# Nanobody variants against a cytochrome c domain-containing protein

The target is a bacterial cytochrome c domain-containing protein: MKFTDVIDILDRSVGGPDADVSSHGPFWRGVTRDRFVAMKVGGRKLVTLGDGAESNLVKSLRGVAPFGSDLEPAPDGASIMRMPAYLDPISDEDIDRVVAWIDAGCPE

The starting nanobody, numbered sequentially along its chain, is: QLQLVESGGGLVQAGGSMRLSCAASGTISNVLFGWHRQAPGKQRELVAKINGDKASVDDSVKGRFTISRDNTKNTVYLQMNSLKVEDTAVYYCAAPSGSFWAILYWGQGTQVTVSS

Modelled complex:
């Protein structure tokens, strides 16, 4: 699992690498692996290195609080939409691959 | 700040039609809108969404409801045809807003009552 595989998962989730992303912005496009791992999105760390399940990237994809305000029912404490907003959720298999990539130290 | 105002609800006979409108105002750069409804004693549910030119509806209303957007206005419509008593609910317009992590903004809702 490489960084480009994570980018491909995110691009597919919104309809492709050229698709418009209005709900959370395409924050993963045009960035290096180092920047992606270090970045904050909306004031929140995107990646907690070595802990994929607790990373906001993964929480946003799963709709775990503070994410998932658009779910029915919404989780307690959810104030932010699940990613991708109003689109089909990413498969559990693909989310588990992102978790594993983070747990392995986000390899290039 | 995004504001959403629904209109067009009311009383309609079963089999009838109704068109809801959602006027969006404030700082808007979004092409993504949703219509939700909440029937008495039930949880709120998404019934239709539109992302740019791509529209979809929930299976329960497929073939009966259509979501559309006026490209010249910040207005989204829900056309409801062949209405059933079970469509009785408060209908809410919703749209995401935010630079990165989207917060879902809601209108105050409009009541739709379908009588048999």
């Amino acid at each position: 699992m490489k960084f480009t595989d994570v980018i491909d998962i995110l691009d597919r989730s919104v309809g492709g690498p050229d698709a418009d992303v209005s709900s959370h912005g395409p924050f993963w496009r045009g960035v290096t692996r180092d920047r992606f791992v270090a970045m904050k999105v909306g004031g929140r760390k995107l990646v907690t290195l070595g802990d994929g399940a607790e990373s906001n990237l993964v929480k946003s994809l799963r709709g775990v609080a503070p994410f998932g305000s658009d779910l029915e029912p919404a989780p307690d404490g959810a104030s932010i939409m699940r990613m991708p907003a109003y689109l089909d959720p990413i498969s559990d298999e693909d989310i588990d691959r992102v978790v594993a990539w983070i747990d392995a130290g986000c390899p290039e | 700040q995004l504001q959403l105002v629904e209109s067009g609800g009311g009383l309609v006979q079963a089999g009838g039609s109704m068109r809801l409108s959602c006027a969006a105002s404030g700082t808007i750069s979004n092409v993504l809108f949703g219509w939700h409804r909440q029937a008495p004693g039930k949880q709120r549910e998404l019934v239709a969404k539109i992302n740019g030119d791509k529209a979809s509806v929930d299976d329960s209303v497929k073939g009966r409801f259509t979501i559309s957007r006026d490209n010249t206005k910040n207005t989204v419509y829900l056309q409801m045809n062949s209405l059933k008593v079970e469509d009785t609910a408060v209908y809410y317009c919703a749209a995401p807003s935010g630079s990165f992590w989207a917060i879902l903004y809601w209108g105050q809702g409009t009541q739709v009552t379908v009588s048999s």

All structures and binding outcomes here are computed predictions, with no experiment behind them.

1. The change p.Ala94Phe alters a binder CDR3 alanine that only grazes target Tyr86. With this change, predicted binding suffers, and the starting design remains the parent. The variant has no reliable binding pose, possibly because a phenyl ring needs more room than this position offers.

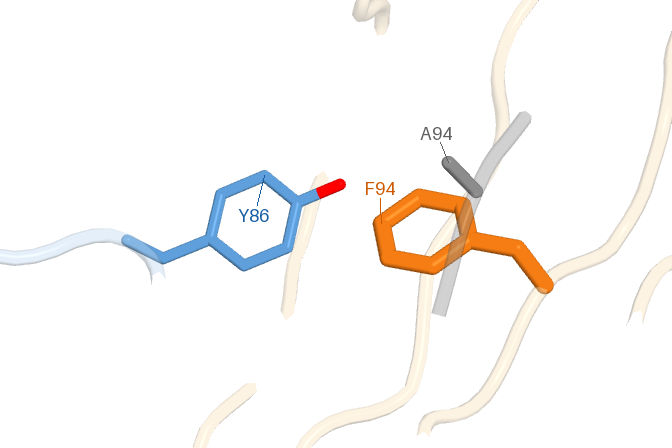
Binder change p.Ala94Phe near target Tyr86, with the old side chain in gray, the new one in orange and the target in blue. Only one of the repeated predictions is pictured each time, with dashes for its possible hydrogen bonds; only those that persist from model to model count as bonds in the text.

2. In CDR3, p.Leu104Val shortens a binder leucine that rests against target Asp70, Met81 and Tyr86. Modelled engagement is reduced relative to the parent, which is kept. No dependable complex emerges. Valine is still hydrophobic, but it branches closer to the backbone and probably cannot reach the surface that leucine covers.

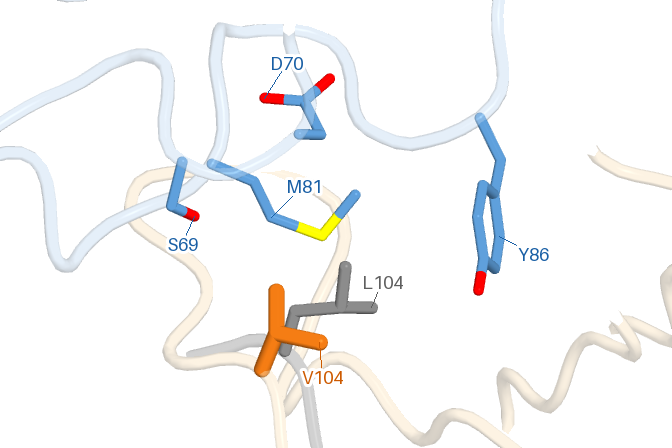
Binder change p.Leu104Val with target Ser69, Asp70, Met81 and Tyr86.

3. The change p.Gly34Lys adds a long, charged side chain to binder CDR1, where glycine lightly brushes target Tyr86. The expectation is that it weakens binding, so the parent stands. The variant cannot be placed with confidence. Lysine may crowd the approach of the tyrosine ring.

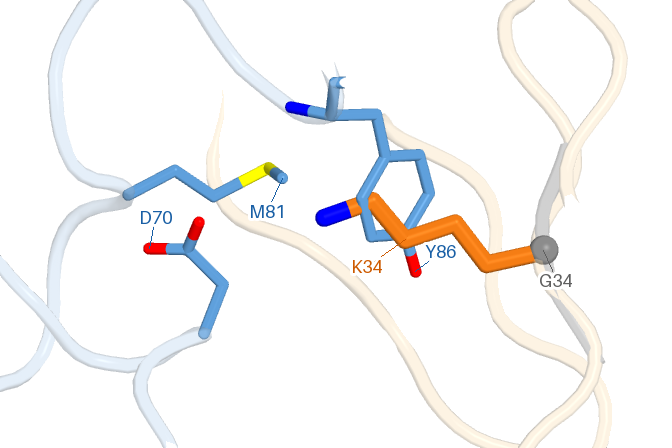
Binder change p.Gly34Lys, laid onto the parent's pose, with target Asp70, Met81 and Tyr86.

4. The change p.Trp101Val replaces a binder CDR3 tryptophan that contacts target Val41, Leu46, Ser60, Phe67 and Ile80 and hydrogen-bonds to the Val41 backbone. Computation predicts weaker binding, and the change is dropped. The pose becomes uncertain, plausibly because valine supplies neither the broad face of the indole ring nor its hydrogen-bond donor.

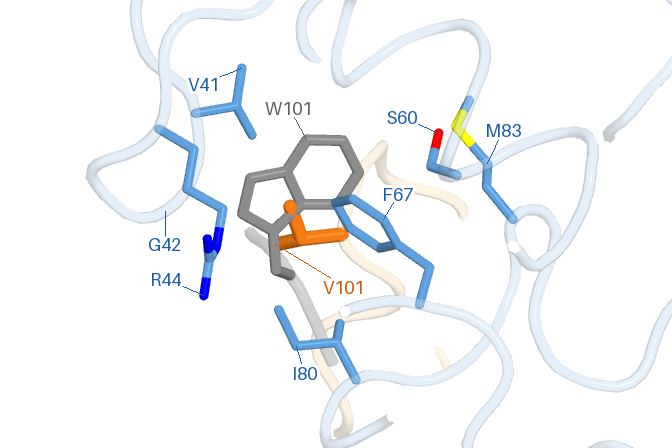
Binder change p.Trp101Val among target Val41, Ser60, Phe67 and Ile80.

5. With p.Gly34Phe, an aromatic residue replaces the binder glycine that skims target Tyr86. If the binder takes on this change, its engagement is expected to be impaired, so glycine stays. No convincing pose is found. Since neutral phenylalanine and charged lysine both lose ground, bulk is a likelier cause than charge.

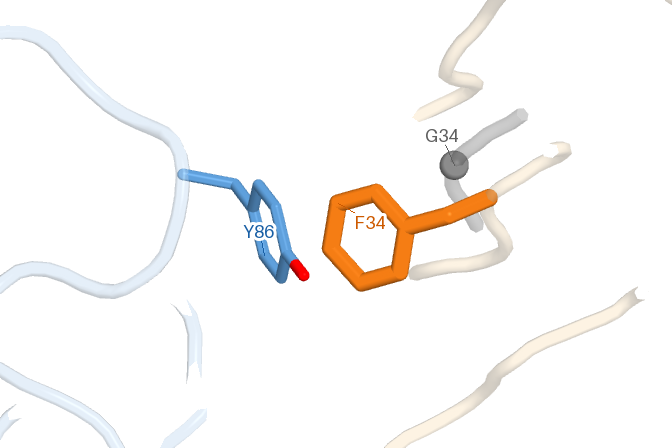
Binder change p.Gly34Phe beside target Tyr86.

6. The change p.Ser99Gln lengthens a binder CDR3 residue in marginal contact with target His24. Predicted binding is essentially unaffected, and the parent is retained. Binder Gln99 and Phe100 gain backbone-to-backbone hydrogen bonds with target Gly25 and His24, respectively. Binder Trp101 gains packing against target Arg44, while binder Pro96 loses it against target Ser23. The loop seems to rearrange its contacts without net benefit.

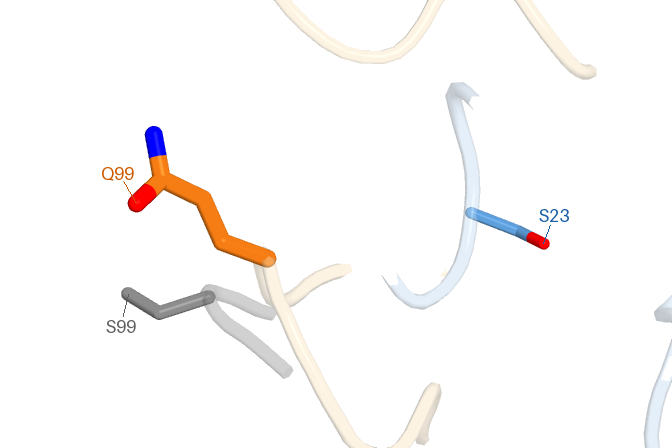
Binder change p.Ser99Gln beside target Ser23.

7. The change p.Ile103Trp enlarges a binder CDR3 residue that just reaches target Ser79. Computed engagement falls below that of the parent, which stays in place. The variant has no well-defined pose. A large indole here may disturb the loop that presents binder Trp101 and Leu104.

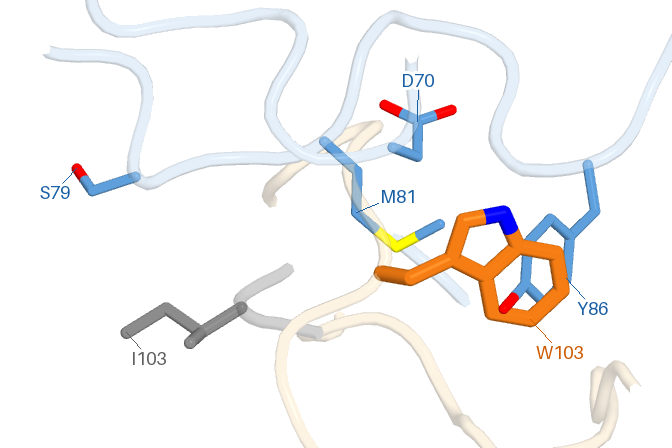
Binder change p.Ile103Trp, laid onto the parent's pose, with target Asp70, Ser79, Met81 and Tyr86.

8. The change p.Phe100Glu puts an acid in place of a binder CDR3 ring lying against target Val41 and Gly42. It is expected to strengthen binding, and the variant becomes the parent. Glu100 no longer packs against target Val41, but still meets Gly42 and hydrogen-bonds to its backbone. A polar side chain may suit this loop because it can pair with backbone groups that a phenyl ring only covers.

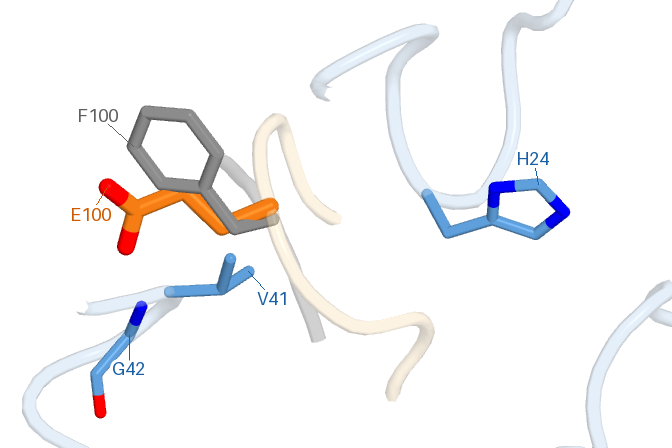
Binder change p.Phe100Glu with target His24, Val41 and Gly42.

9. The change p.Leu104Lys introduces a positive charge where the binder leucine now sits against target Asp70 and Met81. The calculation predicts far weaker binding, and leucine is kept. No trustworthy pose remains, although the aspartate might seem to offer a salt bridge. Together with the valine result, this suggests a need for both reach and a nonpolar tip.

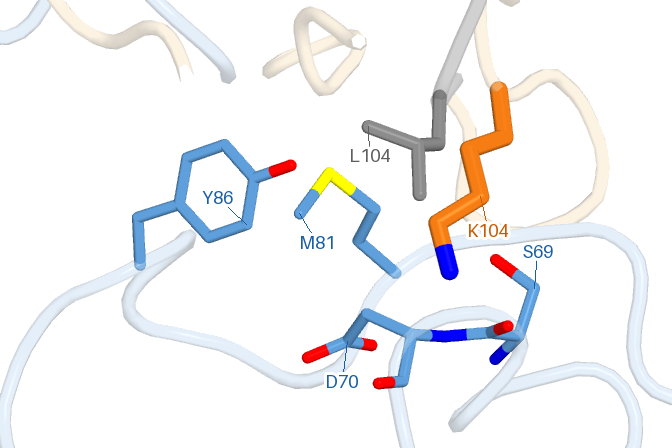
Binder change p.Leu104Lys, laid onto the parent's pose, with target Ser69, Asp70, Met81 and Tyr86.

10. This step applies p.Trp101Val to the Glu100 parent, whose tryptophan touches target Phe27, Val41, Leu46, Ser60, Phe67, Ile80 and Met83 and hydrogen-bonds to the Val41 backbone. If the binder takes on valine, its predicted engagement is severely impaired, so the parent stands. Again the complex cannot be modelled reliably. Valine probably leaves much of this largely hydrophobic pocket empty.

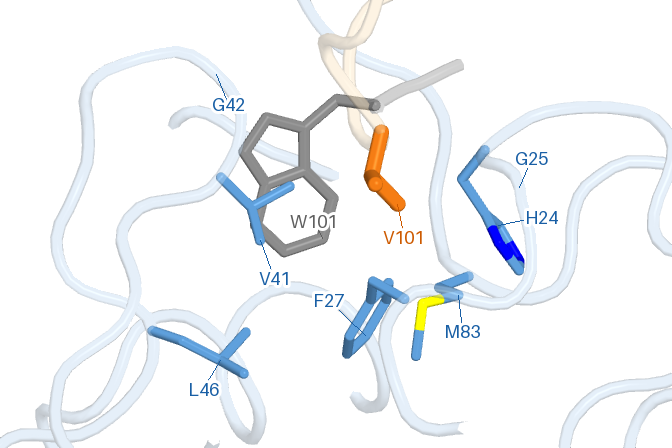
Binder change p.Trp101Val among target Phe27, Val41, Leu46 and Met83.

11. The change p.Phe33Leu trims a binder CDR1 residue at the fringe of target Tyr86. Modelled binding is about the same, and the change is not carried forward. Leucine makes the same glancing contact, which suggests that the interface depends little on an aromatic ring here.

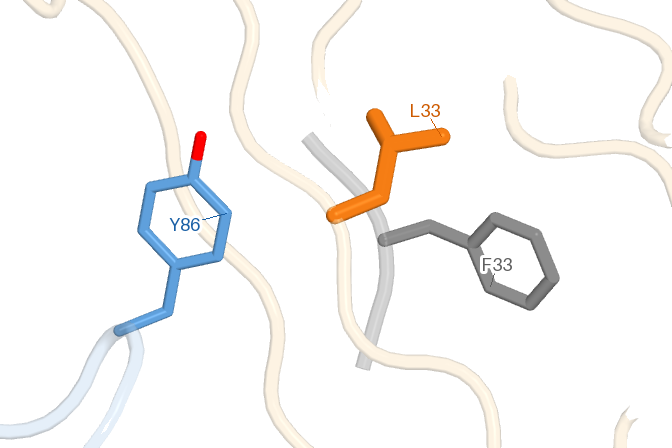
Binder change p.Phe33Leu beside target Tyr86.

12. The change p.Gly34Ser places a small polar side chain where binder glycine grazes target Tyr86. Predicted engagement is greatly reduced relative to the parent, which is retained. Even serine leaves no credible pose. All the replacements tried thus point to a very tight space, or to a backbone shape that favors glycine.

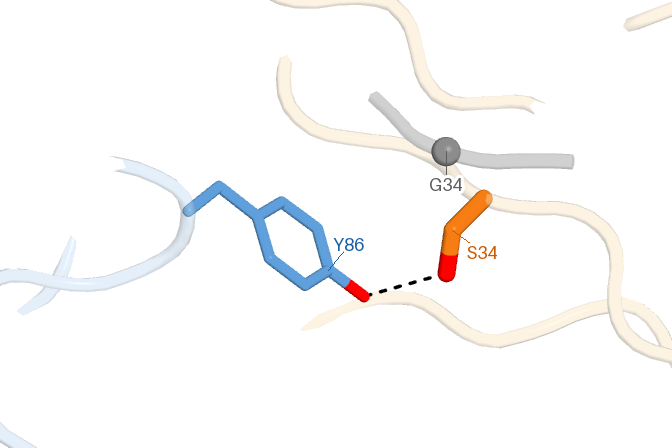
Binder change p.Gly34Ser beside target Tyr86.

13. With p.Trp101Leu, an aliphatic residue replaces the binder tryptophan in the pocket around target Val41, Phe67 and Ile80. The expected result is weaker binding, and tryptophan stays. The pose shifts, leaving Leu101 in only faint contact with target Met83. Binder Pro96 and Glu100 lose their packing against target Met81 and Gly42, respectively. Binder Leu46 trades a backbone hydrogen bond to target Glu72 for contact with target Tyr86. Hydrophobicity alone appears insufficient to anchor the loop.

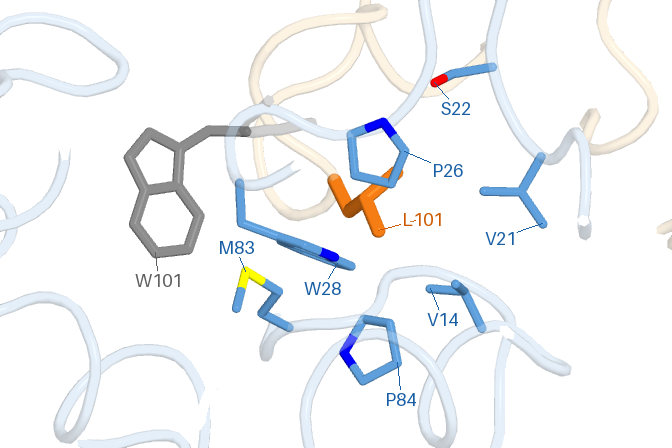
Binder change p.Trp101Leu, with the parent laid onto the new pose, near target Pro26, Trp28, Met83 and Pro84.

14. The change p.Asn51Phe alters a binder CDR2 residue that scarcely meets target Leu87. Computation predicts weaker binding, so asparagine is kept. Phenylalanine packs against target Ser22 and Leu87, and these added contacts do not explain the decline. Losing a polar group may cost more than the packing returns.

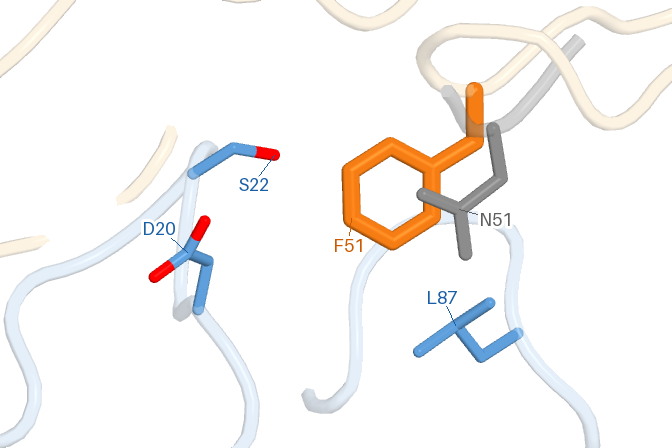
Binder change p.Asn51Phe with target Asp20, Ser22 and Leu87.

15. The change p.Ile103Pro replaces a binder isoleucine that, in this parent, leans on target Ile80. If the binder takes on proline, its computed engagement is greatly enhanced, and this variant becomes the parent. Pro103 itself only brushes target Ser79. Elsewhere, binder Leu32 and Leu46 gain packing against target Met81 and Tyr86, respectively, and binder Asn51 hydrogen-bonds to target Ser22. Binder Pro96 loses its packing against target Met81, and binder Glu100 loses both its packing and its hydrogen bond with target Gly42. Proline restricts the backbone and may hold CDR3 in a shape that seats the whole binder better.

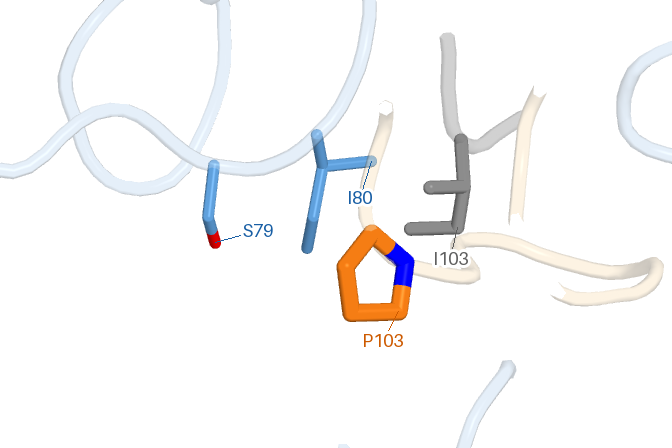
Binder change p.Ile103Pro with target Ser79 and Ile80.

16. The change p.Asp53Gly removes a binder CDR2 side chain that has no persistent contact with the target. Predicted binding improves, and the change passes into the parent. Glycine has no lasting contact either, so contacts do not explain the gain. It may ease a turn in the loop or reduce repulsion from the acidic target.

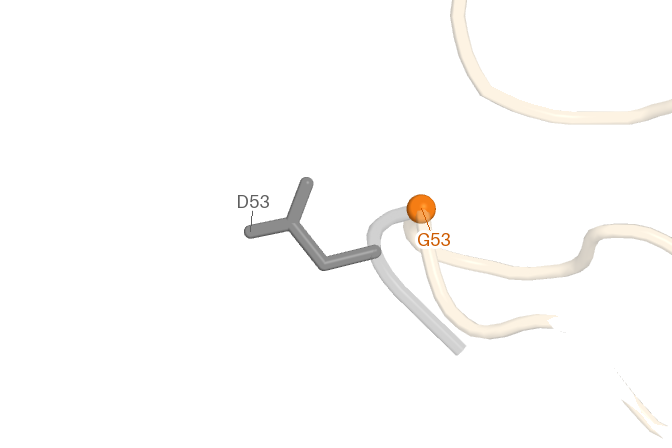
Binder change p.Asp53Gly, with no target residue close enough to be drawn.

17. The change p.Asn51Tyr replaces a binder asparagine that now hydrogen-bonds to the backbone of target Ala85. Modelled engagement is comparable to that of the parent, which is kept. Tyr51 lies against target Ser22 and Leu87 and hydrogen-bonds to the backbone of target Asp20, while binder Trp106 gains a hydrogen bond to the backbone of target Ser69. The hydroxyl may explain why tyrosine is tolerated where phenylalanine is not, although their parents differ.

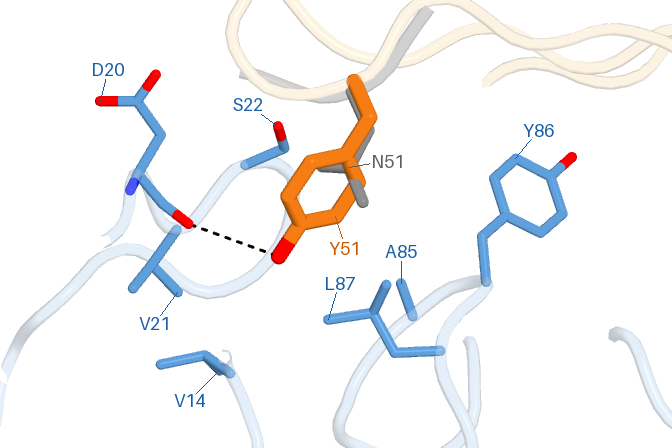
Binder change p.Asn51Tyr with target Asp20, Ser22, Ala85 and Leu87.

The best-ranked design carries p.Asp53Gly + p.Phe100Glu + p.Ile103Pro and is predicted to bind far better than the starting nanobody. Its sequence is: QLQLVESGGGLVQAGGSMRLSCAASGTISNVLFGWHRQAPGKQRELVAKINGGKASVDDSVKGRFTISRDNTKNTVYLQMNSLKVEDTAVYYCAAPSGSEWAPLYWGQGTQVTVSS

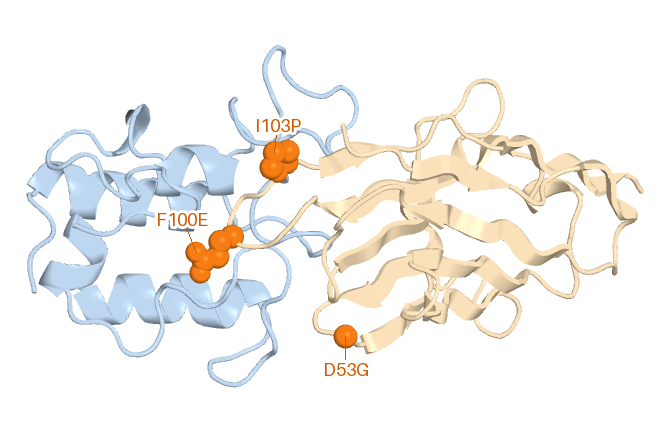
The whole final complex, with the target in pale blue, the binder in pale orange and the side chains that differ from the start as orange spheres.

In this confidently modelled complex, CDR3 carries much of the interface. Binder Trp101 fills a pocket that includes target Phe27, Val41, Leu46, Phe67, Ile80 and Met83. Binder Leu104 lies against target Ser69, Asp70 and Met81, and its backbone pairs with that of target Ser79. Binder Leu32, His36, Leu46 and Lys49 gather around target Tyr86, while binder Arg44 forms a salt bridge with target Glu72. Those binder residues are never varied, so their importance is inferred from contacts alone.

The predictions favor a binder with a large aromatic anchor at 101, a nonpolar side chain of leucine's reach at 104, and glycine at 34 and alanine at 94, close to target Tyr86. They also favor proline at 103 and glycine at 53, probably for loop shape, and glutamate over phenylalanine at 100, although its hydrogen bond to target Gly42 does not persist. Position 51 appears to prefer a side chain that can hydrogen-bond, while 33 and 99 tolerate the changes tried. The predictions argue against shrinking Trp101, shortening Leu104 or making it positive, giving position 34 a side chain, and placing bulky rings at 94 or 103.